An arginine on a target loop, flanked by a proline and a second arginine, was the most distinctive residue of this site. Further arginines and a small nonpolar patch lay nearby. The target was a DUF2087 domain-containing protein from Streptomycetaceae, possibly just one domain of it, and the binder was an 89-residue minibinder. All structures and outcomes here were computed, so treat them as plausible predictions that no measurement has confirmed.

Target sequence: MSAAPDTLPARTPSSASRTHSVEALFSRGRLVAIPRRPARREQLLTHLADTLFERERAYTESEVNEALRTVHEDCSALRRYLVVAGLMVRTRDGASYRRGR

Starting binder: GEEDEFEFDFEPDKLKTVKDAKELGRKIEKAIKGLDDVDDLDDLKTMIEVYIVRMKEAEEKGVNMKKNLKKLKKLKKRVEKLIEELESQ

That arginine was the target's Arg36, initially met by binder Asp42 on helix 2 and Glu87 on helix 3. Helix 2 supplied most other contacts. Its Asp40 and Asp43 paired with target Arg37, with Asp43 also reaching Arg40. Its Val50 and Val53 covered target Val32, and its Glu57 and Glu60 paired with target Arg28.

Carrying Asp39→Leu on helix 2, the binder in trial 1 was predicted to be greatly impaired in binding relative to the starting design. The aspartate had only grazed target Arg37, yet the leucine variant could not be placed reliably on the target. Losing such a marginal contact did not explain the drop. The starting design remained the running best.

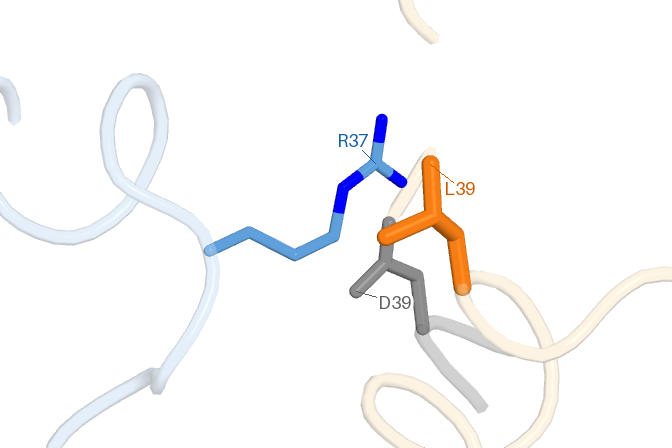
Binder edit Asp39→Leu beside target Arg37, with the old side chain in gray, the new one in orange and the target residue in blue. Only one of the repeated predictions is pictured each time, with dashes for its possible hydrogen bonds; some don't hold up in repeat predictions, and the text doesn't count them.

Trial 2 put Asp39→Leu and Asp42→Tyr in the binder: likely a far better binder than the running best, by prediction. Leu39 now rested against target Arg37. Tyr42 kept the packing against target Arg36 but gave up the aspartate's hydrogen bond to that residue's backbone. The binder shifted, and its Val50 left target Leu25.

Only Tyr42 separated this design from trial 1, so it made the difference when Leu39 was present. An aromatic ring offers a broad face to arginine's flat guanidinium group and aliphatic stem, which may be why it suited this loop. Both edits were carried forward.

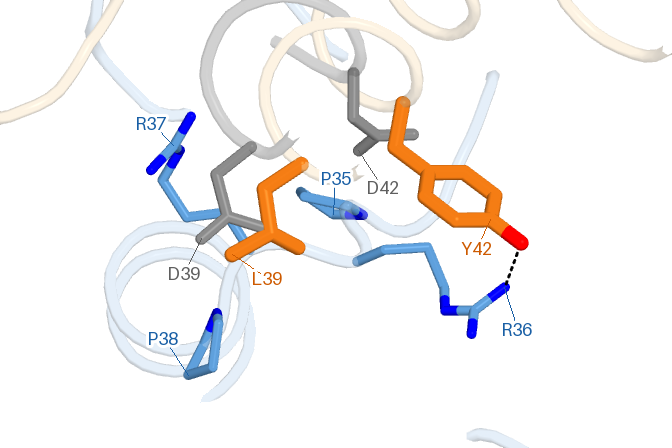
Binder edits Asp42→Tyr and Asp39→Leu with target Pro35, Arg36, Arg37 and Pro38.

In trial 3, the Glu11→Asp and Leu39→Asp variant was modelled to engage the target less strongly than the running best did. In the binder's loop, Glu11 had only brushed target Ser15 and Thr19, whereas Asp11 made backbone hydrogen bonds to both and a salt bridge to target Arg18. Asp39 still lay against target Arg37 and added a backbone hydrogen bond. In the altered pose, binder Glu7 and Asp9 also reached target Ala16 and Ser15, respectively. These gains left the decline unexplained, and neither edit was kept.

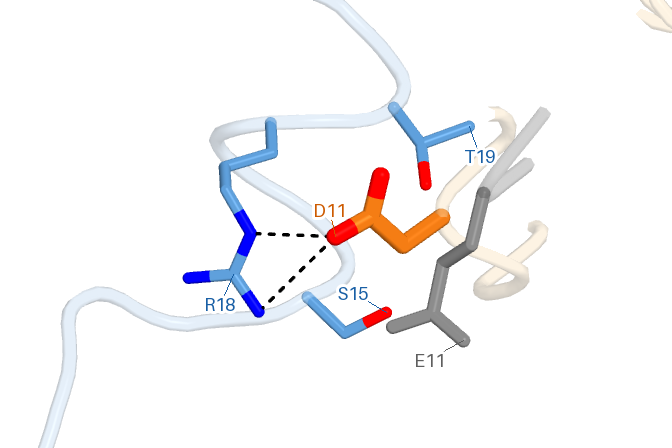
Binder edit Glu11→Asp with target Ser15, Arg18 and Thr19.

It would seem from trial 4 that Leu39→Glu with Asp43→Tyr left predicted affinity much lower. Binder Leu39 had packed against target Arg37, while Asp43 had formed a salt bridge with that arginine and touched target Arg40. No dependable pose emerged for the variant. Removing a negative charge from between two arginines was a plausible cause, though the paired edits could not be separated. Both were discarded.

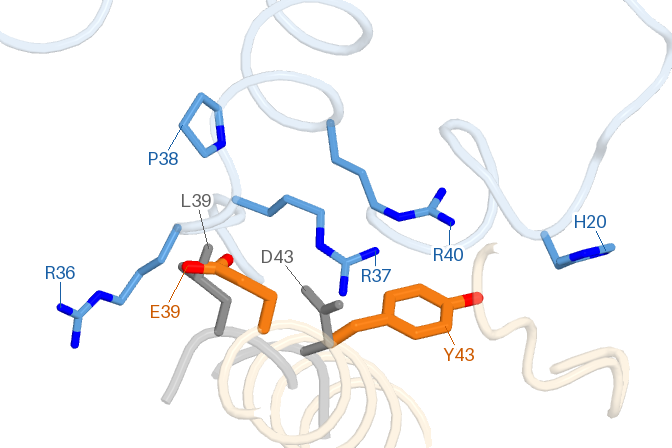
Binder edits Asp43→Tyr and Leu39→Glu with target His20, Arg36, Arg37, Pro38 and Arg40.

With Asp43→Glu and Glu60→Asp in trial 5, computed binding came out far weaker than for the running best. The longer acid at binder position 43 formed its salt bridge with target Arg40 instead of Arg37. Asp60 preserved the bridge to target Arg28, and binder Thr46 picked up target Ala33. Since both charges were conserved, side-chain reach probably mattered, perhaps most at position 43, where the partner changed. The running best stood.

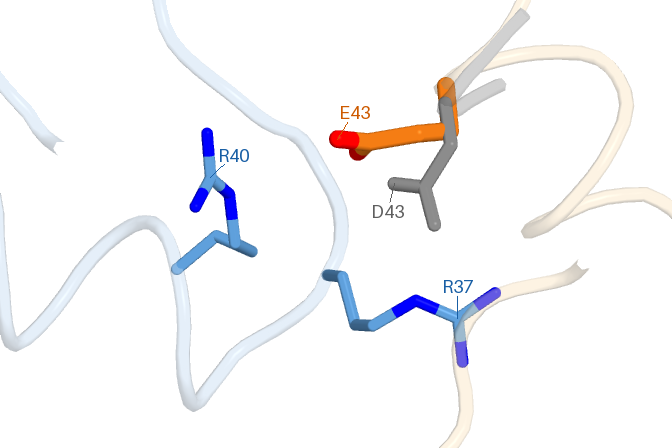
Binder edit Asp43→Glu with target Arg37 and Arg40.

Carrying Phe10→Val and Glu57→Leu, the binder in trial 6 was severely impaired in predicted binding next to the running best. Its loop residue Phe10 had lain against target Thr19 and Ala24, and its Glu57 had made a hydrogen bond to target Ser27 and a salt bridge to Arg28. The variant gave no trustworthy pose. Valine has less reach than phenylalanine, and leucine's side chain can make neither polar interaction, so either edit could have hurt. Neither was retained.

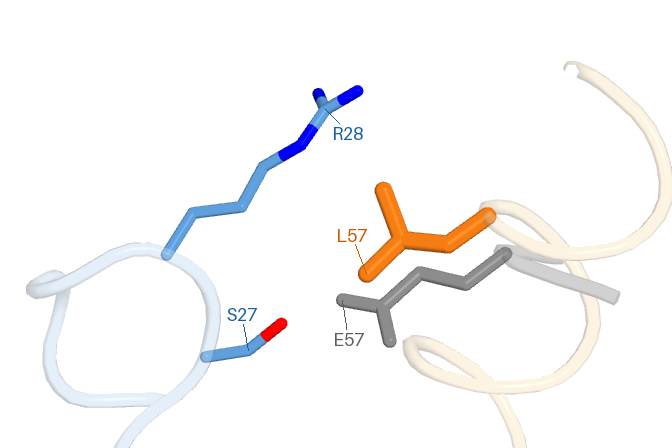
Binder edit Glu57→Leu with target Ser27 and Arg28.

Trial 7 placed Lys45→Glu in helix 2: likely a better binder than the running best, as modelled. The lysine had made no lasting contact, but the glutamate formed a salt bridge with target Arg36. As the pose adjusted, binder Tyr42 and Asp43 gained packing against target Arg37, and binder Glu49 met target Ala33. Replacing a like charge with an opposite one near Arg36 probably helped seat the helix against the loop. This became the running best.

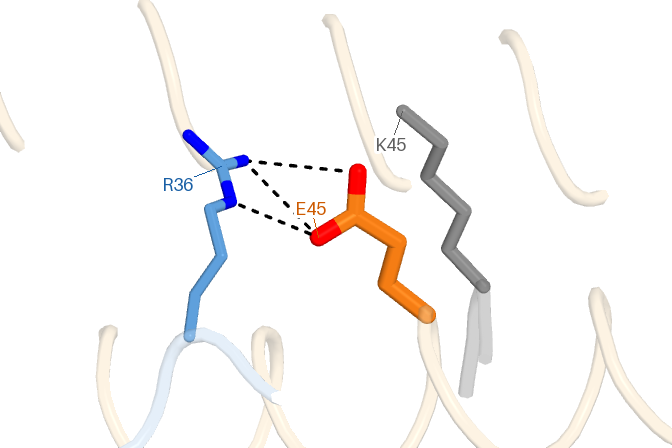
Binder edit Lys45→Glu with target Arg36.

The Phe10→Ile variant in trial 8 was predicted to engage the target less strongly than the running best did. Binder Phe10 had covered target Ala24, while isoleucine found no stable partner. Binder Pro12 also lost Ala24, and Asp43 lost its packing against target Arg40. Hydrophobicity alone was apparently insufficient here, with the ring's size or shape helping to hold the loop on the target. Phe10 stayed.

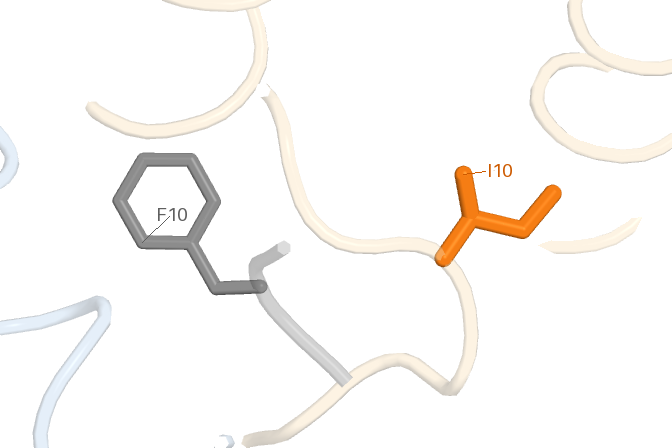
Binder edit Phe10→Ile, with the old binder overlaid on the new pose and no target residue near enough to draw.

Asp43→Tyr on its own, in trial 9, seemed to leave computed affinity far lower. The aspartate had formed salt bridges with both target Arg37 and Arg40. Tyrosine instead hydrogen-bonded to the backbone of target Thr19 and leaned on His20 and Arg40. The binder moved, and its loop gained hydrogen bonds to target Ser15, Ala16 and Thr19. However, its Phe10 and Pro12 left target Ala24, and its Arg54 lost a hydrogen bond to target Ser27. The new contacts apparently could not replace a compact acid serving two arginines, and the edit was dropped.

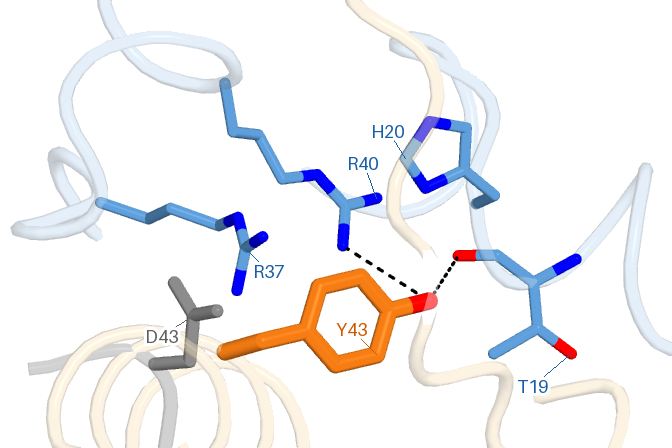
Binder edit Asp43→Tyr with target Thr19, His20, Arg37 and Arg40.

With Glu7→Asp in trial 10, predicted binding came out about equal to the running best. The pose moved, but neither acid at this binder loop position held a persistent contact with the target, which fitted the indifference to side-chain length. Glu7 was retained.

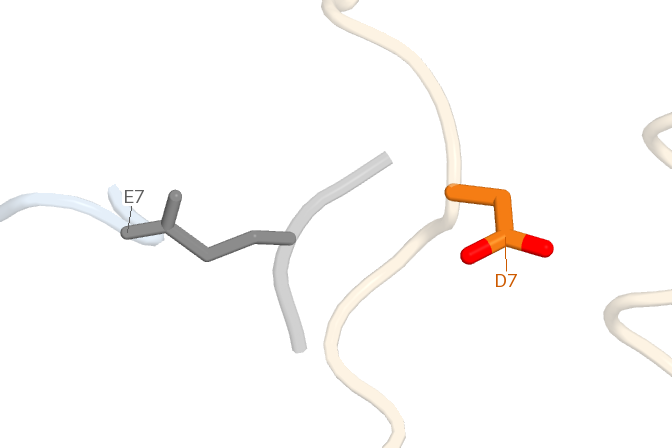
Binder edit Glu7→Asp, with the old binder superimposed on the new pose and no target residue within drawing range.

Carrying Glu45→Leu, the trial 11 binder was greatly impaired in modelled binding compared with the running best. Leucine still touched target Arg36 but could not keep the salt bridge. Binder Phe10 and Pro12 came off target Ala24, and binder Arg54 stopped packing against target Ser27. Together with trial 7, this suggested that the benefit at position 45 came from the negative charge itself, beyond simply removing lysine. Glu45 stayed.

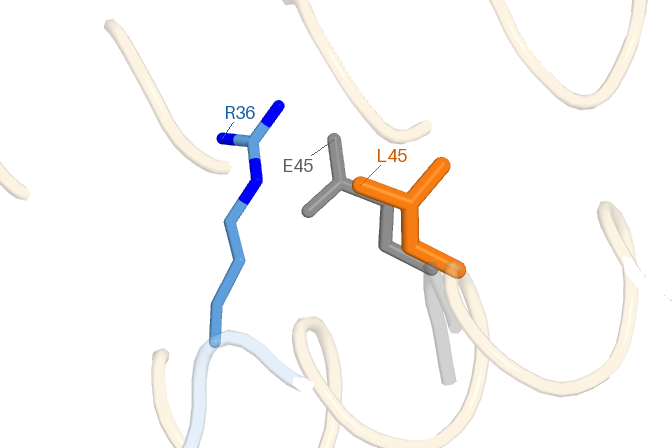
Binder edit Glu45→Leu with target Arg36.

Trial 12 introduced Tyr42→Met and Ile83→Glu: an expected result of much poorer binding than the running best. Tyrosine had spanned target Arg36 and Arg37, whereas methionine reached only Arg36. On binder helix 3, position 83 traded packing against Arg36 for a salt bridge, and binder Phe10 and Pro12 again lost target Ala24. Another acid near Arg36 was thus no guarantee of improvement when packing was given up, although neither edit could be blamed alone. Both were set aside.

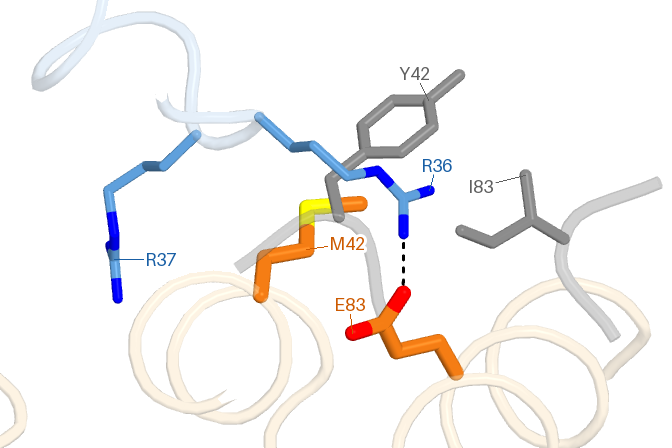
Binder edits Tyr42→Met and Ile83→Glu with target Arg36 and Arg37.

In trial 13, the Glu11→Tyr and Glu45→Val variant was computed to engage the target less strongly than the running best did. Binder position 11 had no consistent contact before or after. Valine replaced the salt bridge to target Arg36 with simple packing. In the shifted pose, binder Glu49 left target Ala33 and joined binder Glu80 in pairing with Arg36, while binder Lys76 brought a positive charge close to it. The substitute bridges may have partly offset the loss of Glu45, but the edits were not kept.

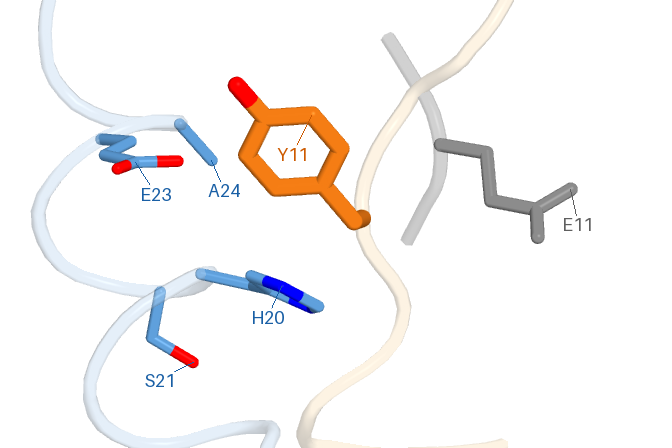
Binder edit Glu11→Tyr with target His20, Ser21, Glu23 and Ala24, the old binder overlaid on the new pose.

It would seem that Phe10→Gln with Leu39→Trp, in trial 14, left predicted affinity lower. Glutamine did not maintain the phenylalanine's contact with target Ala24. Tryptophan kept leucine's packing and backbone hydrogen bond with target Arg37 and extended to Pro38. The binder repositioned, however, separating its Tyr42 from target Arg37 and its Asp43 from target Arg40. Either the missing ring at position 10 or the added bulk at 39 could have been responsible. The running best was unchanged.

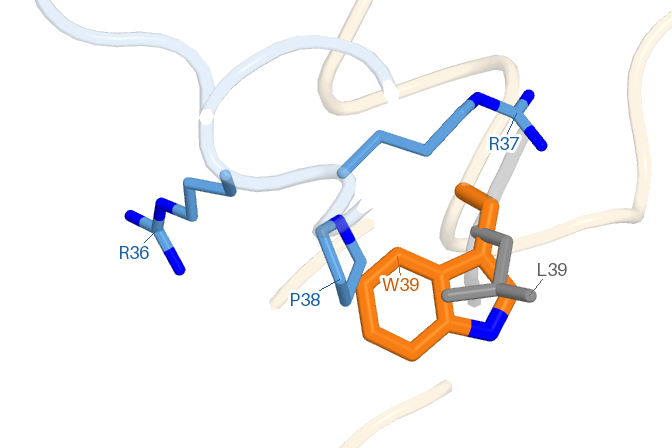
Binder edit Leu39→Trp with target Arg36, Arg37 and Pro38.

With Asp40→Glu in trial 15, modelled binding came out roughly level with the running best. Either acid formed the salt bridge to target Arg37, although the pose changed and binder Arg54 lost its packing against target Ser27. This helix 2 position appeared to have room for an extra methylene group. Asp40 was kept.

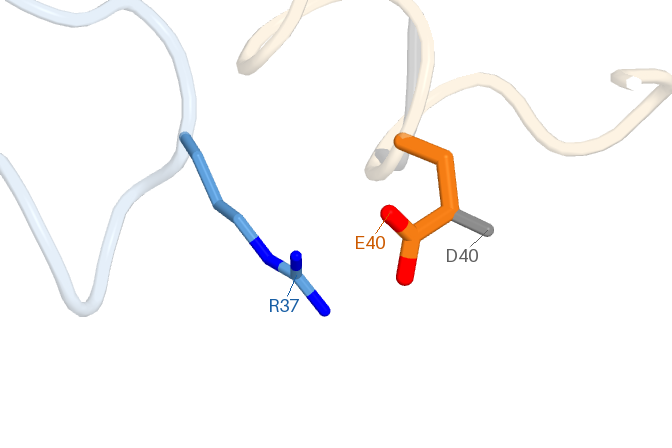
Binder edit Asp40→Glu with target Arg37, the old binder superimposed on the new pose.

Carrying Tyr42→Gln, the binder in trial 16 was impaired in predicted binding relative to the running best. Glutamine touched target Arg36 but lacked the tyrosine's contact with Arg37. The accompanying shift brought binder Met47 onto target Thr19 and broke the bridge between binder Glu45 and target Arg36. The ring may therefore have both covered the arginines and helped position Arg36 for its acidic partner. Tyr42 remained.

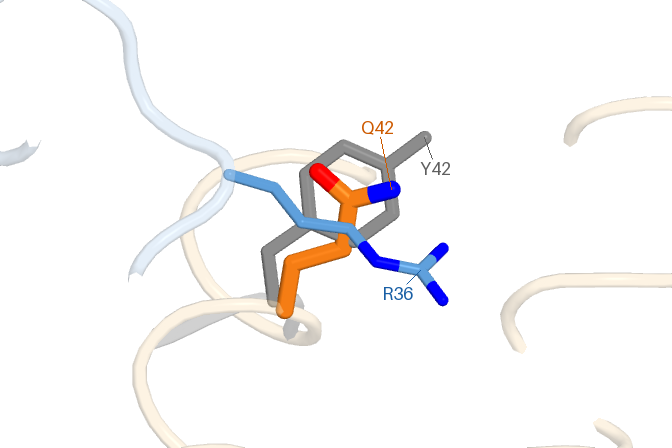
Binder edit Tyr42→Gln with target Arg36, the old binder overlaid on the new pose.

Trial 17 put Phe10→Trp and Pro12→Met in the binder's loop: likely on par with the running best in predicted binding. Both new residues preserved contact with target Ala24. Tryptophan also lay against target Arg18 and Thr19 and hydrogen-bonded to the backbone of Arg18. This fitted a preference for an aromatic ring at position 10, though the pair brought no net gain and was not adopted.

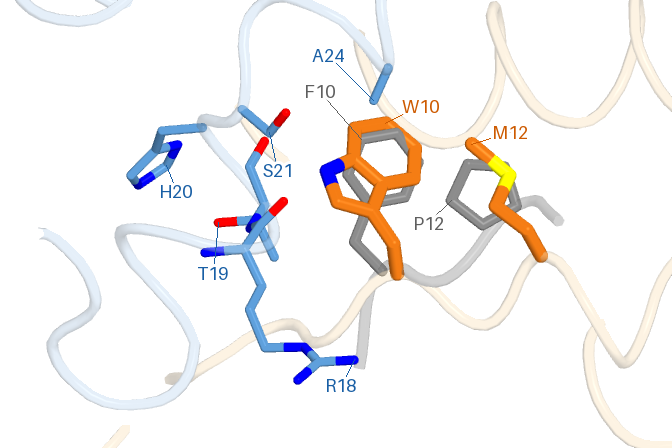
Binder edits Phe10→Trp and Pro12→Met with target Arg18, Thr19, His20, Ser21 and Ala24, the old binder superimposed on the new pose.

The best design overall came from trial 7 and carried Asp39→Leu, Asp42→Tyr and Lys45→Glu. It was predicted to bind far better than the starting design, with a confidently modelled interface.

Final binder: GEEDEFEFDFEPDKLKTVKDAKELGRKIEKAIKGLDDVLDLYDLETMIEVYIVRMKEAEEKGVNMKKNLKKLKKLKKRVEKLIEELESQ

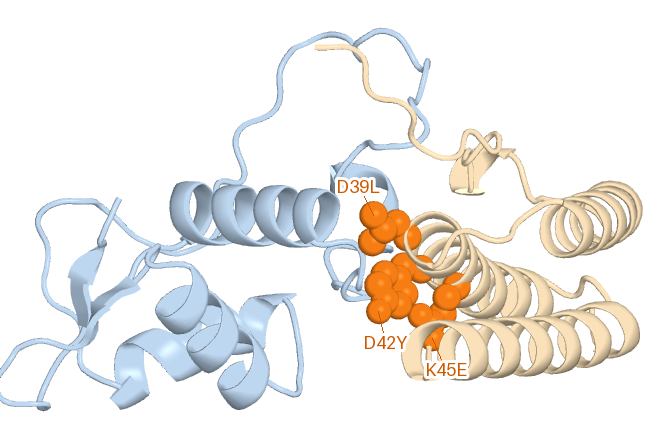
The whole final complex, with the target in pale blue, the binder in pale orange and the side chains from Asp39→Leu, Asp42→Tyr and Lys45→Glu as orange spheres.

For this target, the predictions favored a helix that met the arginine-rich loop with both acids and packing surface. On the binder, that meant Asp43 between target Arg37 and Arg40, Glu45 paired with target Arg36, and Tyr42 across Arg36 and Arg37. Either aspartate or glutamate served at binder position 40, while Leu39 was favored only alongside Tyr42. In the binder's loop, an aromatic residue at position 10 was preferred over target Ala24.

The rest of the modelled interface was not tested by single edits. It placed binder Val50 and Val53 on the nonpolar patch of target Leu25 and Val32, binder Arg54 at target Phe26 and Ser27, binder Glu57 and Glu60 at target Arg28, and binder Ile83 and Glu87 around target Arg36.

The predictions argued against replacing the binder's acids at 43 or 45 with uncharged side chains, giving up its rings at 10 or 42 and, less certainly, lengthening Asp43. Additional loop contacts with the target stretch from Ser15 to Thr19 brought no predicted advantage in the variants that gained them.